The surface this binder covered on its target, an endonuclease, ran across several strands and the helices around them, with nonpolar side chains set among polar and charged ones. The binder was a helical minibinder of 94 residues.

The target sequence: MSDERQFYVYILASAPYGTLYVGVTSDLVRRIWQHRENVVESFTKLYGVHRLVYFEVHATAEATIRREKRLKHWPRDWKINLIERENLKWDDLSESIASP

The starting binder: NNKYSKGEILFLFAFMRGLIDNLEEMMKENPKLFTKKHIKEFKKIGKKYLKKAEKEAKKKNYEKVEEIAIEFLEELGKTAKEVLKEAEEEKAAQ

Backbone model:
């Protein structure tokens, strides 16, 4: 029935006001990535898009997918405003997620 | 007690589609390095693996869908290395 696992929509940035990448992840996606080299990262490294500057947690896959599509459709300025609402300094939030 | 819920499997499809869409957008932002042919190669990989995964998902072979997603990432990575190498060669020739 309901899955206790969480789904995330996130935004990566190359730098403050840099290139933005809107993506989704889950425990299953992370496990798949752990099984192999981070080969897709080749493109994110080329653009330097690796700093996690924003994330949202959703209980269902459907809510997460809808949110990701909406965010990808947003003007760049709206995404920047969203990031700065809670992360004005554009800090890398990956340590917050990695902490148990 | 299934290892994967249907929702998780549907999410995996959204992840695969979203990844291809993101790569396409990034390549379009840098047309001096990336051609329409490069974008087409990534979209072809997406179509190939999404079709394979959908076939297995209809059979409720969810562990096989996971394996296909891994294969997708592996082929995507190989193609990414080739495309980036070609882009670097094109830049050097200019």
């Amino acid at each position: 029935m309901s899955d206790e696992r969480q789904f995330y929509v996130y935004i990566l940035a190359s730098a403050p006001y840099g290139t933005l990448y809107v993506g989704v992840t889950s425990d299953l996606v992370r496990r798949i990535w752990q099984h192999r080299e981070n080969v897709v990262e080749s493109f994110t490294k080329l653009y330097g898009v690796h700093r996690l500057v924003y994330f949202e947690v959703h209980a269902t896959a459907e809510a997460t997918i809808r949110r990701e599509k909406r965010l990808k459709h947003w003007p760049r300025d709206w995404k920047i405003n969203l990031i700065e609402r809670e992360n004005l300094k554009w800090d890398d939030l990956s340590e917050s997620i990695a902490s148990p | 007690n299934n290892k994967y819920s249907k929702g998780e499997i549907l999410f995996l499809f959204a992840f695969m589609r979203g990844l291809i869409d993101n790569l396409e957008e990034m390549m379009k932002e840098n047309p001096k390095l990336f051609t329409k042919k490069h974008i087409k190669e990534f979209k072809k990989i997406g179509k190939k693996y999404l079709k394979k995964a959908e076939k297995e998902a209809k059979k409720k072979n969810y562990e096989k869908v996971e394996e296909i997603a891994i294969e997708f990432l592996e082929e995507l990575g190989k193609t990414a290395k080739e495309v980036l190498k070609e882009a670097e060669e094109e830049k050097a020739a200019q």

Every structure and every effect on binding here came from computation, not experiment. Each mutant was made from the parent sequence, meaning the best binder so far.

The set G7L, L19V and L73M was predicted to match the parent sequence. Binder positions 7 and 19, in helix 1, only grazed the target before and after. In helix 3, methionine kept the leucine's contacts with target W33 and R36 but lost I32. Ties like this were not carried forward.

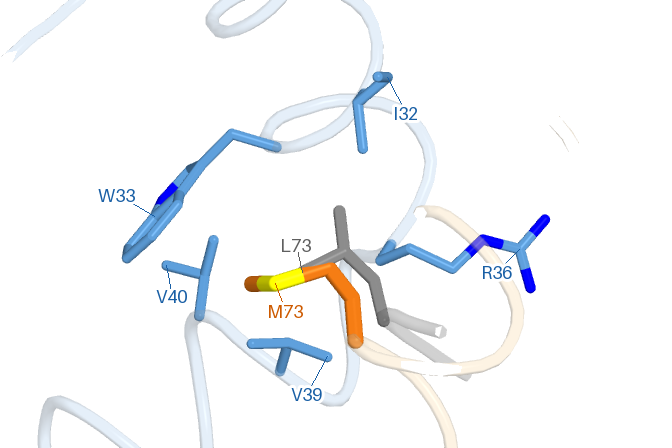
Binder L73M, old side chain gray and new orange, with target I32, W33 and R36 in blue. Dashes in these pictures mark polar contacts in a single prediction; only those that persist from model to model count as bonds in the text.

With E8H, M26V, E66F and V83N, binding was expected to stay level. Histidine gave up a salt bridge to target R5 and lay against E4 and L28. Valine lost a backbone hydrogen bond to target Y47, but binder L23 and M27 gained packing there, perhaps compensating.

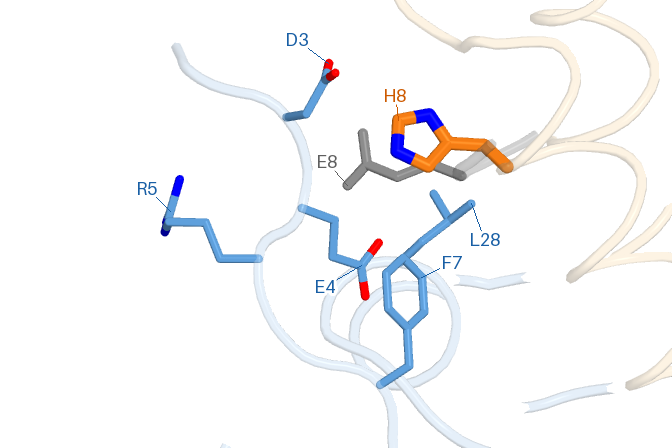
Binder E8H with target E4, R5, F7 and L28.

Introducing E8K, L73P and A80V decreased predicted affinity. No reliable bound arrangement emerged, so contacts could not explain it. Lysine may have repelled target R5, and proline may have disrupted binder helix 3.

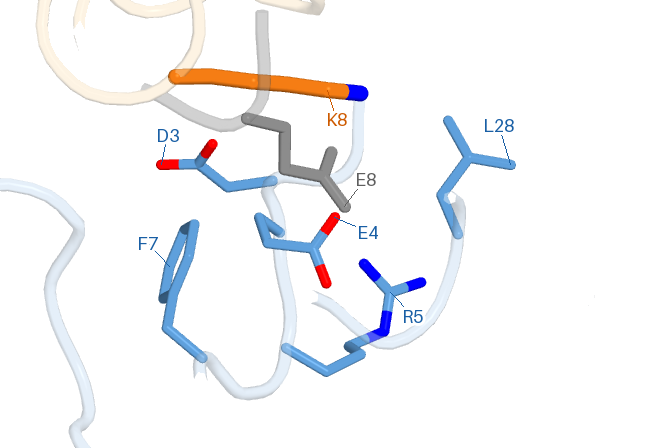
Binder E8K with target R5 and F7.

The M26N and E74K mutant, set against the parent sequence, was modelled as an equivalent binder. Asparagine traded packing on target Y21 and Y47 for a hydrogen bond to the L46 backbone, and lysine let go of target R36. New contacts from binder L19, L23 and L76 may have balanced these losses.

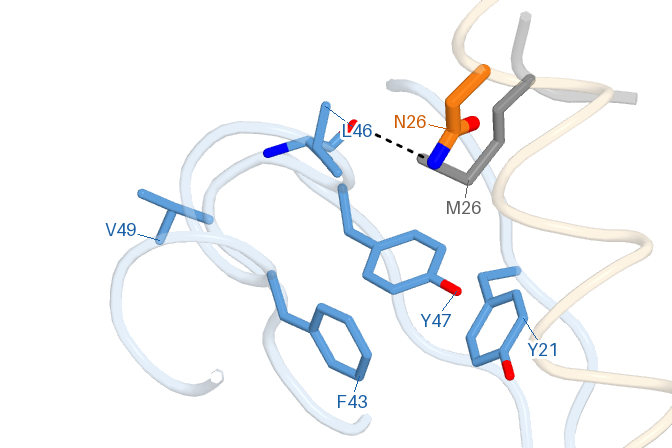
Binder M26N with target Y21, L46 and Y47.

When K3Q, V83F and L84Y went in, what we saw was steady predicted binding. Binder positions 3 and 83 made no lasting contact either way. Tyrosine, late in helix 3, lost the leucine's packing on target S42, F43 and L46, suggesting that this contact was dispensable here.

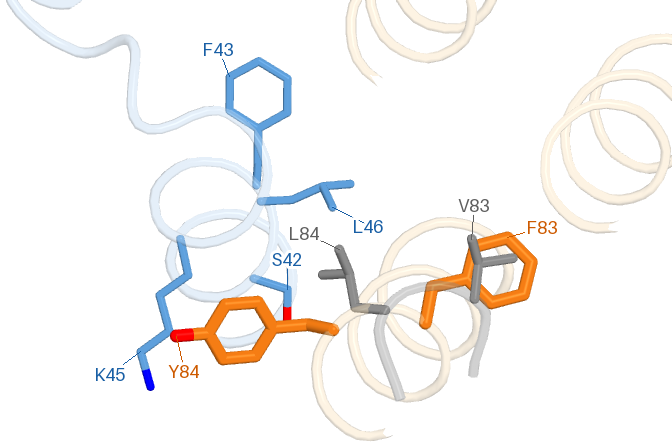
Binder L84Y and V83F with target S42, F43 and L46.

For E8Q and F11M, the computed verdict on binding was a large improvement, and this became the parent sequence. In helix 1, neutral glutamine exchanged the salt bridge to target R5 for hydrogen bonds to S26 and the L28 backbone. Methionine kept most of the phenylalanine's pocket, including target F7, V24, A61 and T64. Its flexibility may have let the glutamine settle, but neither mutation was tested alone.

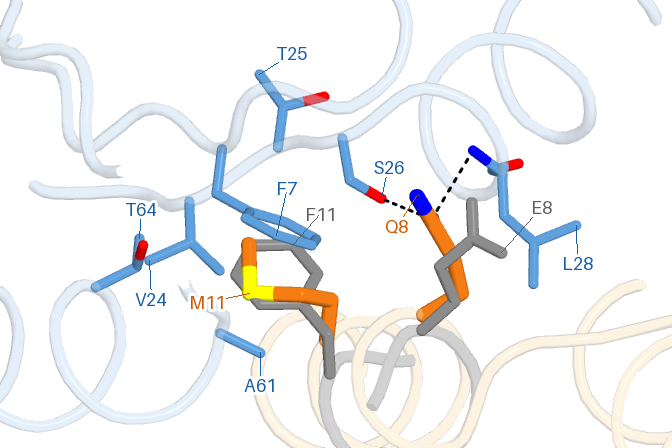
Binder F11M and E8Q with target F7, V24, S26 and L28.

The pair M11T and N22W was predicted to underperform the parent sequence by a wide margin. The shorter threonine hydrogen-bonded to target S26 but no longer reached V24, T25 or T64. Farther along helix 1, tryptophan lost the asparagine's hydrogen bond to the target V22 backbone. Binder Q8 lost its hydrogen bonds too, so an underfilled pocket and a bulky ring may together have unseated the helix.

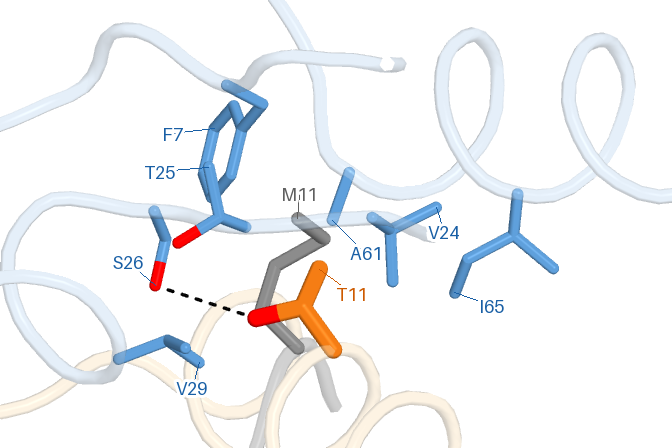
Binder M11T with target F7, V24, T25 and S26.

With Y4T, L73W, K81Y and L84E, binding was expected to decrease. Threonine, in the binder's opening loop, only brushed target L28, where tyrosine had packed. Tryptophan reached target R36 but left I32, and glutamate placed a charge against the target's nonpolar L46. Poorer hydrophobic packing was a plausible cause.

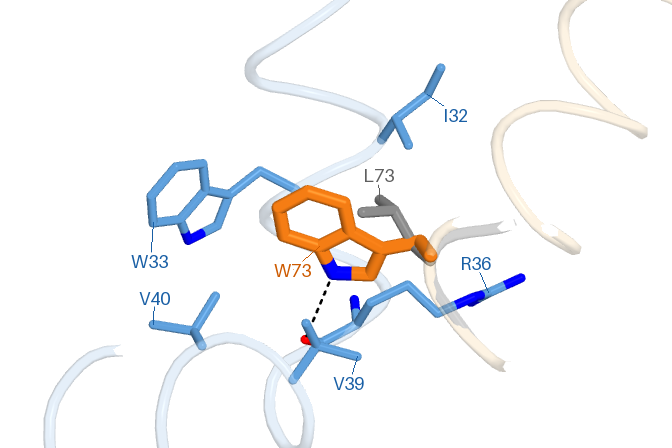
Binder L73W with target I32, W33 and R36.

Introducing L10F, A14Q and L73K lowered predicted affinity. Position 10 moved from target E62 to I65, while glutamine hydrogen-bonded to target E68 and lysine to the target H35 backbone. However, the binder shifted, and its L19 and N22 lost hydrogen bonds, which may have outweighed the new ones.

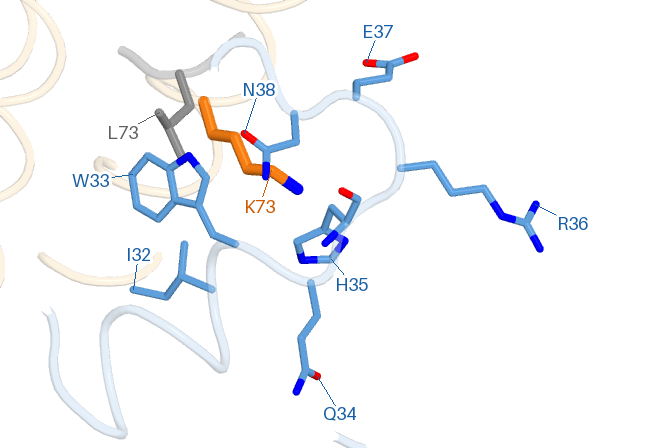
Binder L73K with target I32, W33 and H35.

The L12I, A14Y and L19S mutant was modelled as a weaker binder than the parent sequence. Isoleucine lost target V29, and the small, polar serine abandoned target W33 and Y47. Tyrosine reached target V24 and E68, but binder M11 lost target I65, perhaps crowded by the ring one turn away.

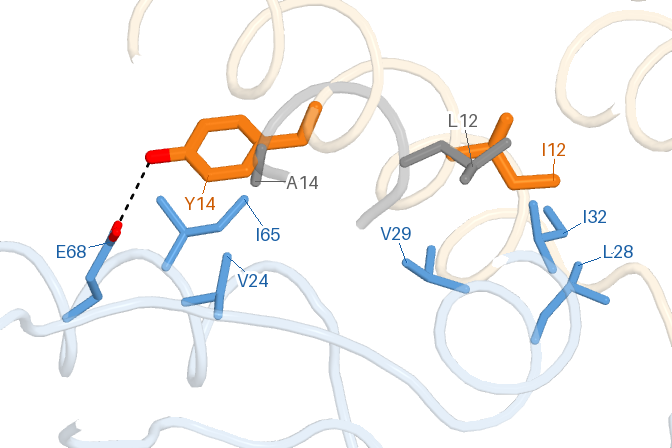
Binder A14Y and L12I with target V24, V29, I65 and E68.

When Y4W, A14M and F15Y went in, we saw looser predicted binding. Tryptophan spread onto target R5, D27 and R31, methionine stayed on target I65, and tyrosine added a hydrogen bond to target W33. Binder L10 lost target E62, but otherwise the contacts did little to explain the decline.

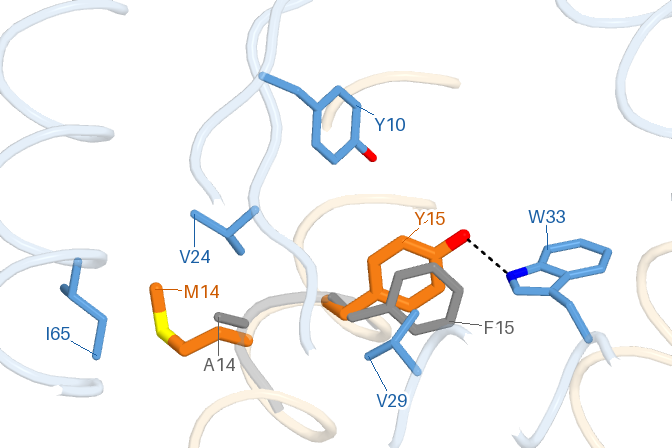
Binder F15Y and A14M with target V29, W33 and I65.

For L73Y and L84S, the computed verdict was impaired binding. Tyrosine left target I32 and hydrogen-bonded to the backbone of R36 and E37, while serine swapped target K45 and L46 for F43. The binder moved and its Q8 lost its hydrogen bonds, suggesting that changes in helix 3 could unsettle helix 1.

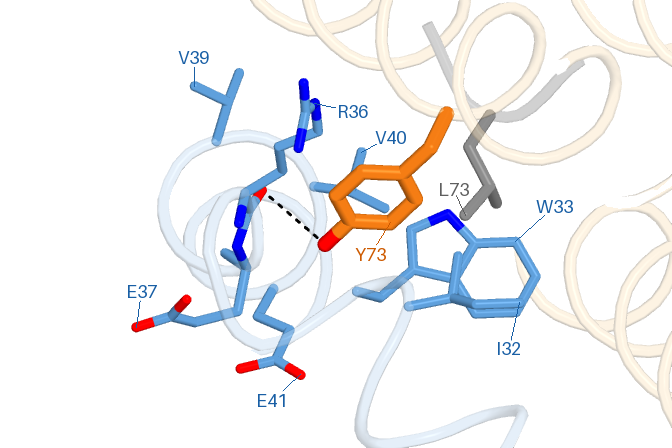
Binder L73Y with target I32, W33, R36 and E37.

The set M11L, L23I and H38F was predicted to outperform the parent sequence, and replaced it. Leucine stayed in the pocket without reaching target A61 or I65, and isoleucine kept only target Y47. In helix 2, phenylalanine met target L46, where histidine had made no lasting contact. That added nonpolar packing may have helped, though its share was not isolated.

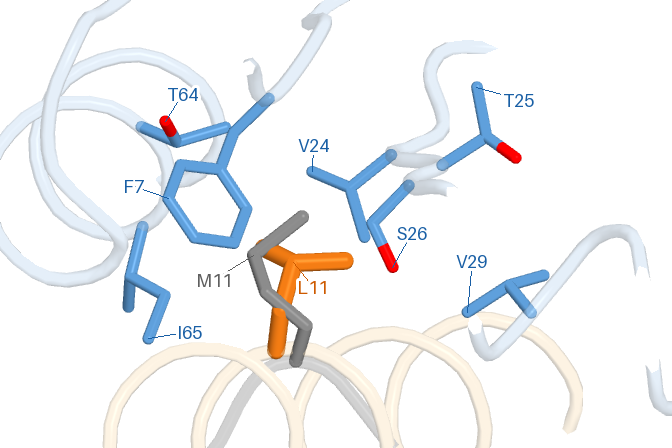
Binder M11L with target F7, V24, T64 and I65.

With Q8S and N22Y, binding was expected to fall sharply. The complex could not be modelled with confidence, leaving only inference. Serine may have been too short to bridge target S26 and L28, and tyrosine too bulky for the asparagine's place beside target Y21.

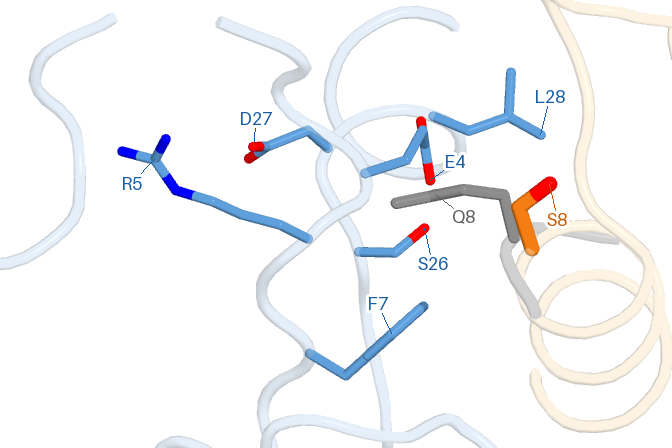
Binder Q8S with target F7, S26 and L28.

Introducing G18S, D21E and N22L into helix 1 greatly decreased predicted affinity. Serine hydrogen-bonded to target E68 and K72, and glutamate formed a salt bridge with that same lysine. But the leucine side chain could not hydrogen-bond to the target V22 backbone, and binder Q8 lost its hold on target S26 and L28. Those losses apparently outweighed the gains.

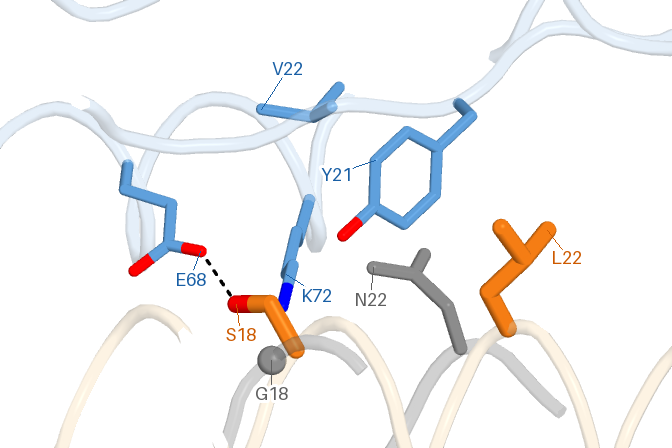
Binder G18S and N22L with target Y21, V22, E68 and K72.

The N1S, L11M, D21E and I45V mutant was modelled as a stronger binder, and became the parent sequence. Methionine regained target A61, and the longer glutamate formed a salt bridge with target K72, which aspartate had scarcely reached. Binder positions 1 and 45 stayed off the interface. No single mutation could claim the gain: leucine at 11 had also appeared in an improved mutant, and D21E in a much poorer one.

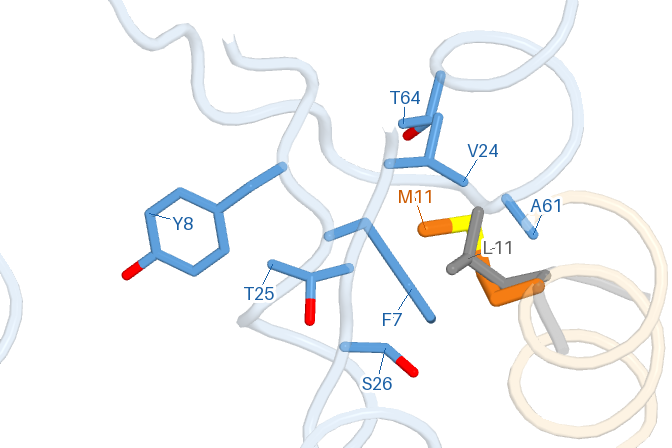
Binder L11M with target F7, V24, A61 and T64.

The pair Q8E and M11V was predicted to underperform the parent sequence. Glutamate kept the hydrogen bonds and recovered the salt bridge to target R5, but sat near the target's negatively charged D27. Valine lost target T64 while gaining I65. Charge repulsion, a less well filled pocket, or both may have been responsible.

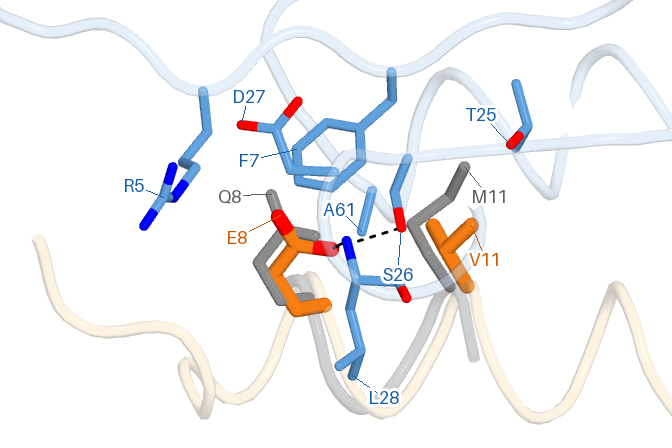
Binder M11V and Q8E with target R5, F7, S26 and D27.

With F42I, A80I and K91L, binding was expected to decrease. In helix 2, isoleucine lost the phenylalanine's packing against target F43 and L46, a likely cost on this nonpolar patch. Binder position 80 still touched target L46, and position 91 remained out of contact.

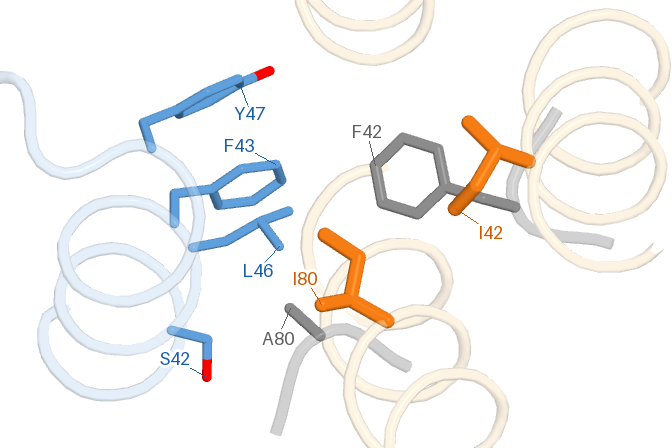
Binder A80I and F42I with target F43 and L46.

The best design overall was therefore the one produced by N1S, L11M, D21E and I45V. Relative to the start, it carried N1S, E8Q, F11M, D21E, L23I, H38F and I45V, and it was predicted to bind far better, through a confidently modelled interface.

Its sequence: SNKYSKGQILMLFAFMRGLIENIEEMMKENPKLFTKKFIKEFKKVGKKYLKKAEKEAKKKNYEKVEEIAIEFLEELGKTAKEVLKEAEEEKAAQ

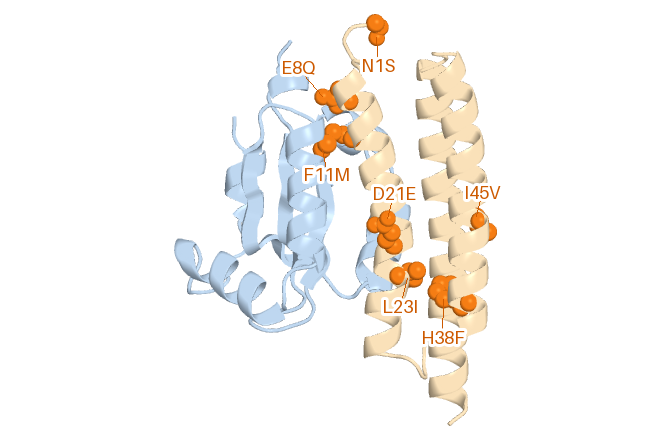
The whole final complex, target pale blue and binder pale orange, with side chains that differ from the start as orange spheres.

So what did this target want? Along binder helix 1, the predictions favored a neutral glutamine at 8, hydrogen-bonding to target S26 and the L28 backbone, together with methionine or leucine at 11 in the pocket by target F7 and V24. They favored nonpolar binder L12, F15 and L73 around target I32, a small alanine at 14 and asparagine at 22, with glutamate at 21 plausibly helping through target K72. At the other end, binder L19, I23, F38 and F42 covered the target patch of F43, L46 and Y47 with aliphatic and aromatic side chains.

Because mutations came in groups, the warnings were tentative. The predictions disfavored mutants with short, branched residues at 11, larger ones at 14, replacements for asparagine at 22, or proline, lysine or aromatic rings at 73. They also repeatedly disfavored new hydrogen bonds that came at the expense of those already holding helix 1 in place.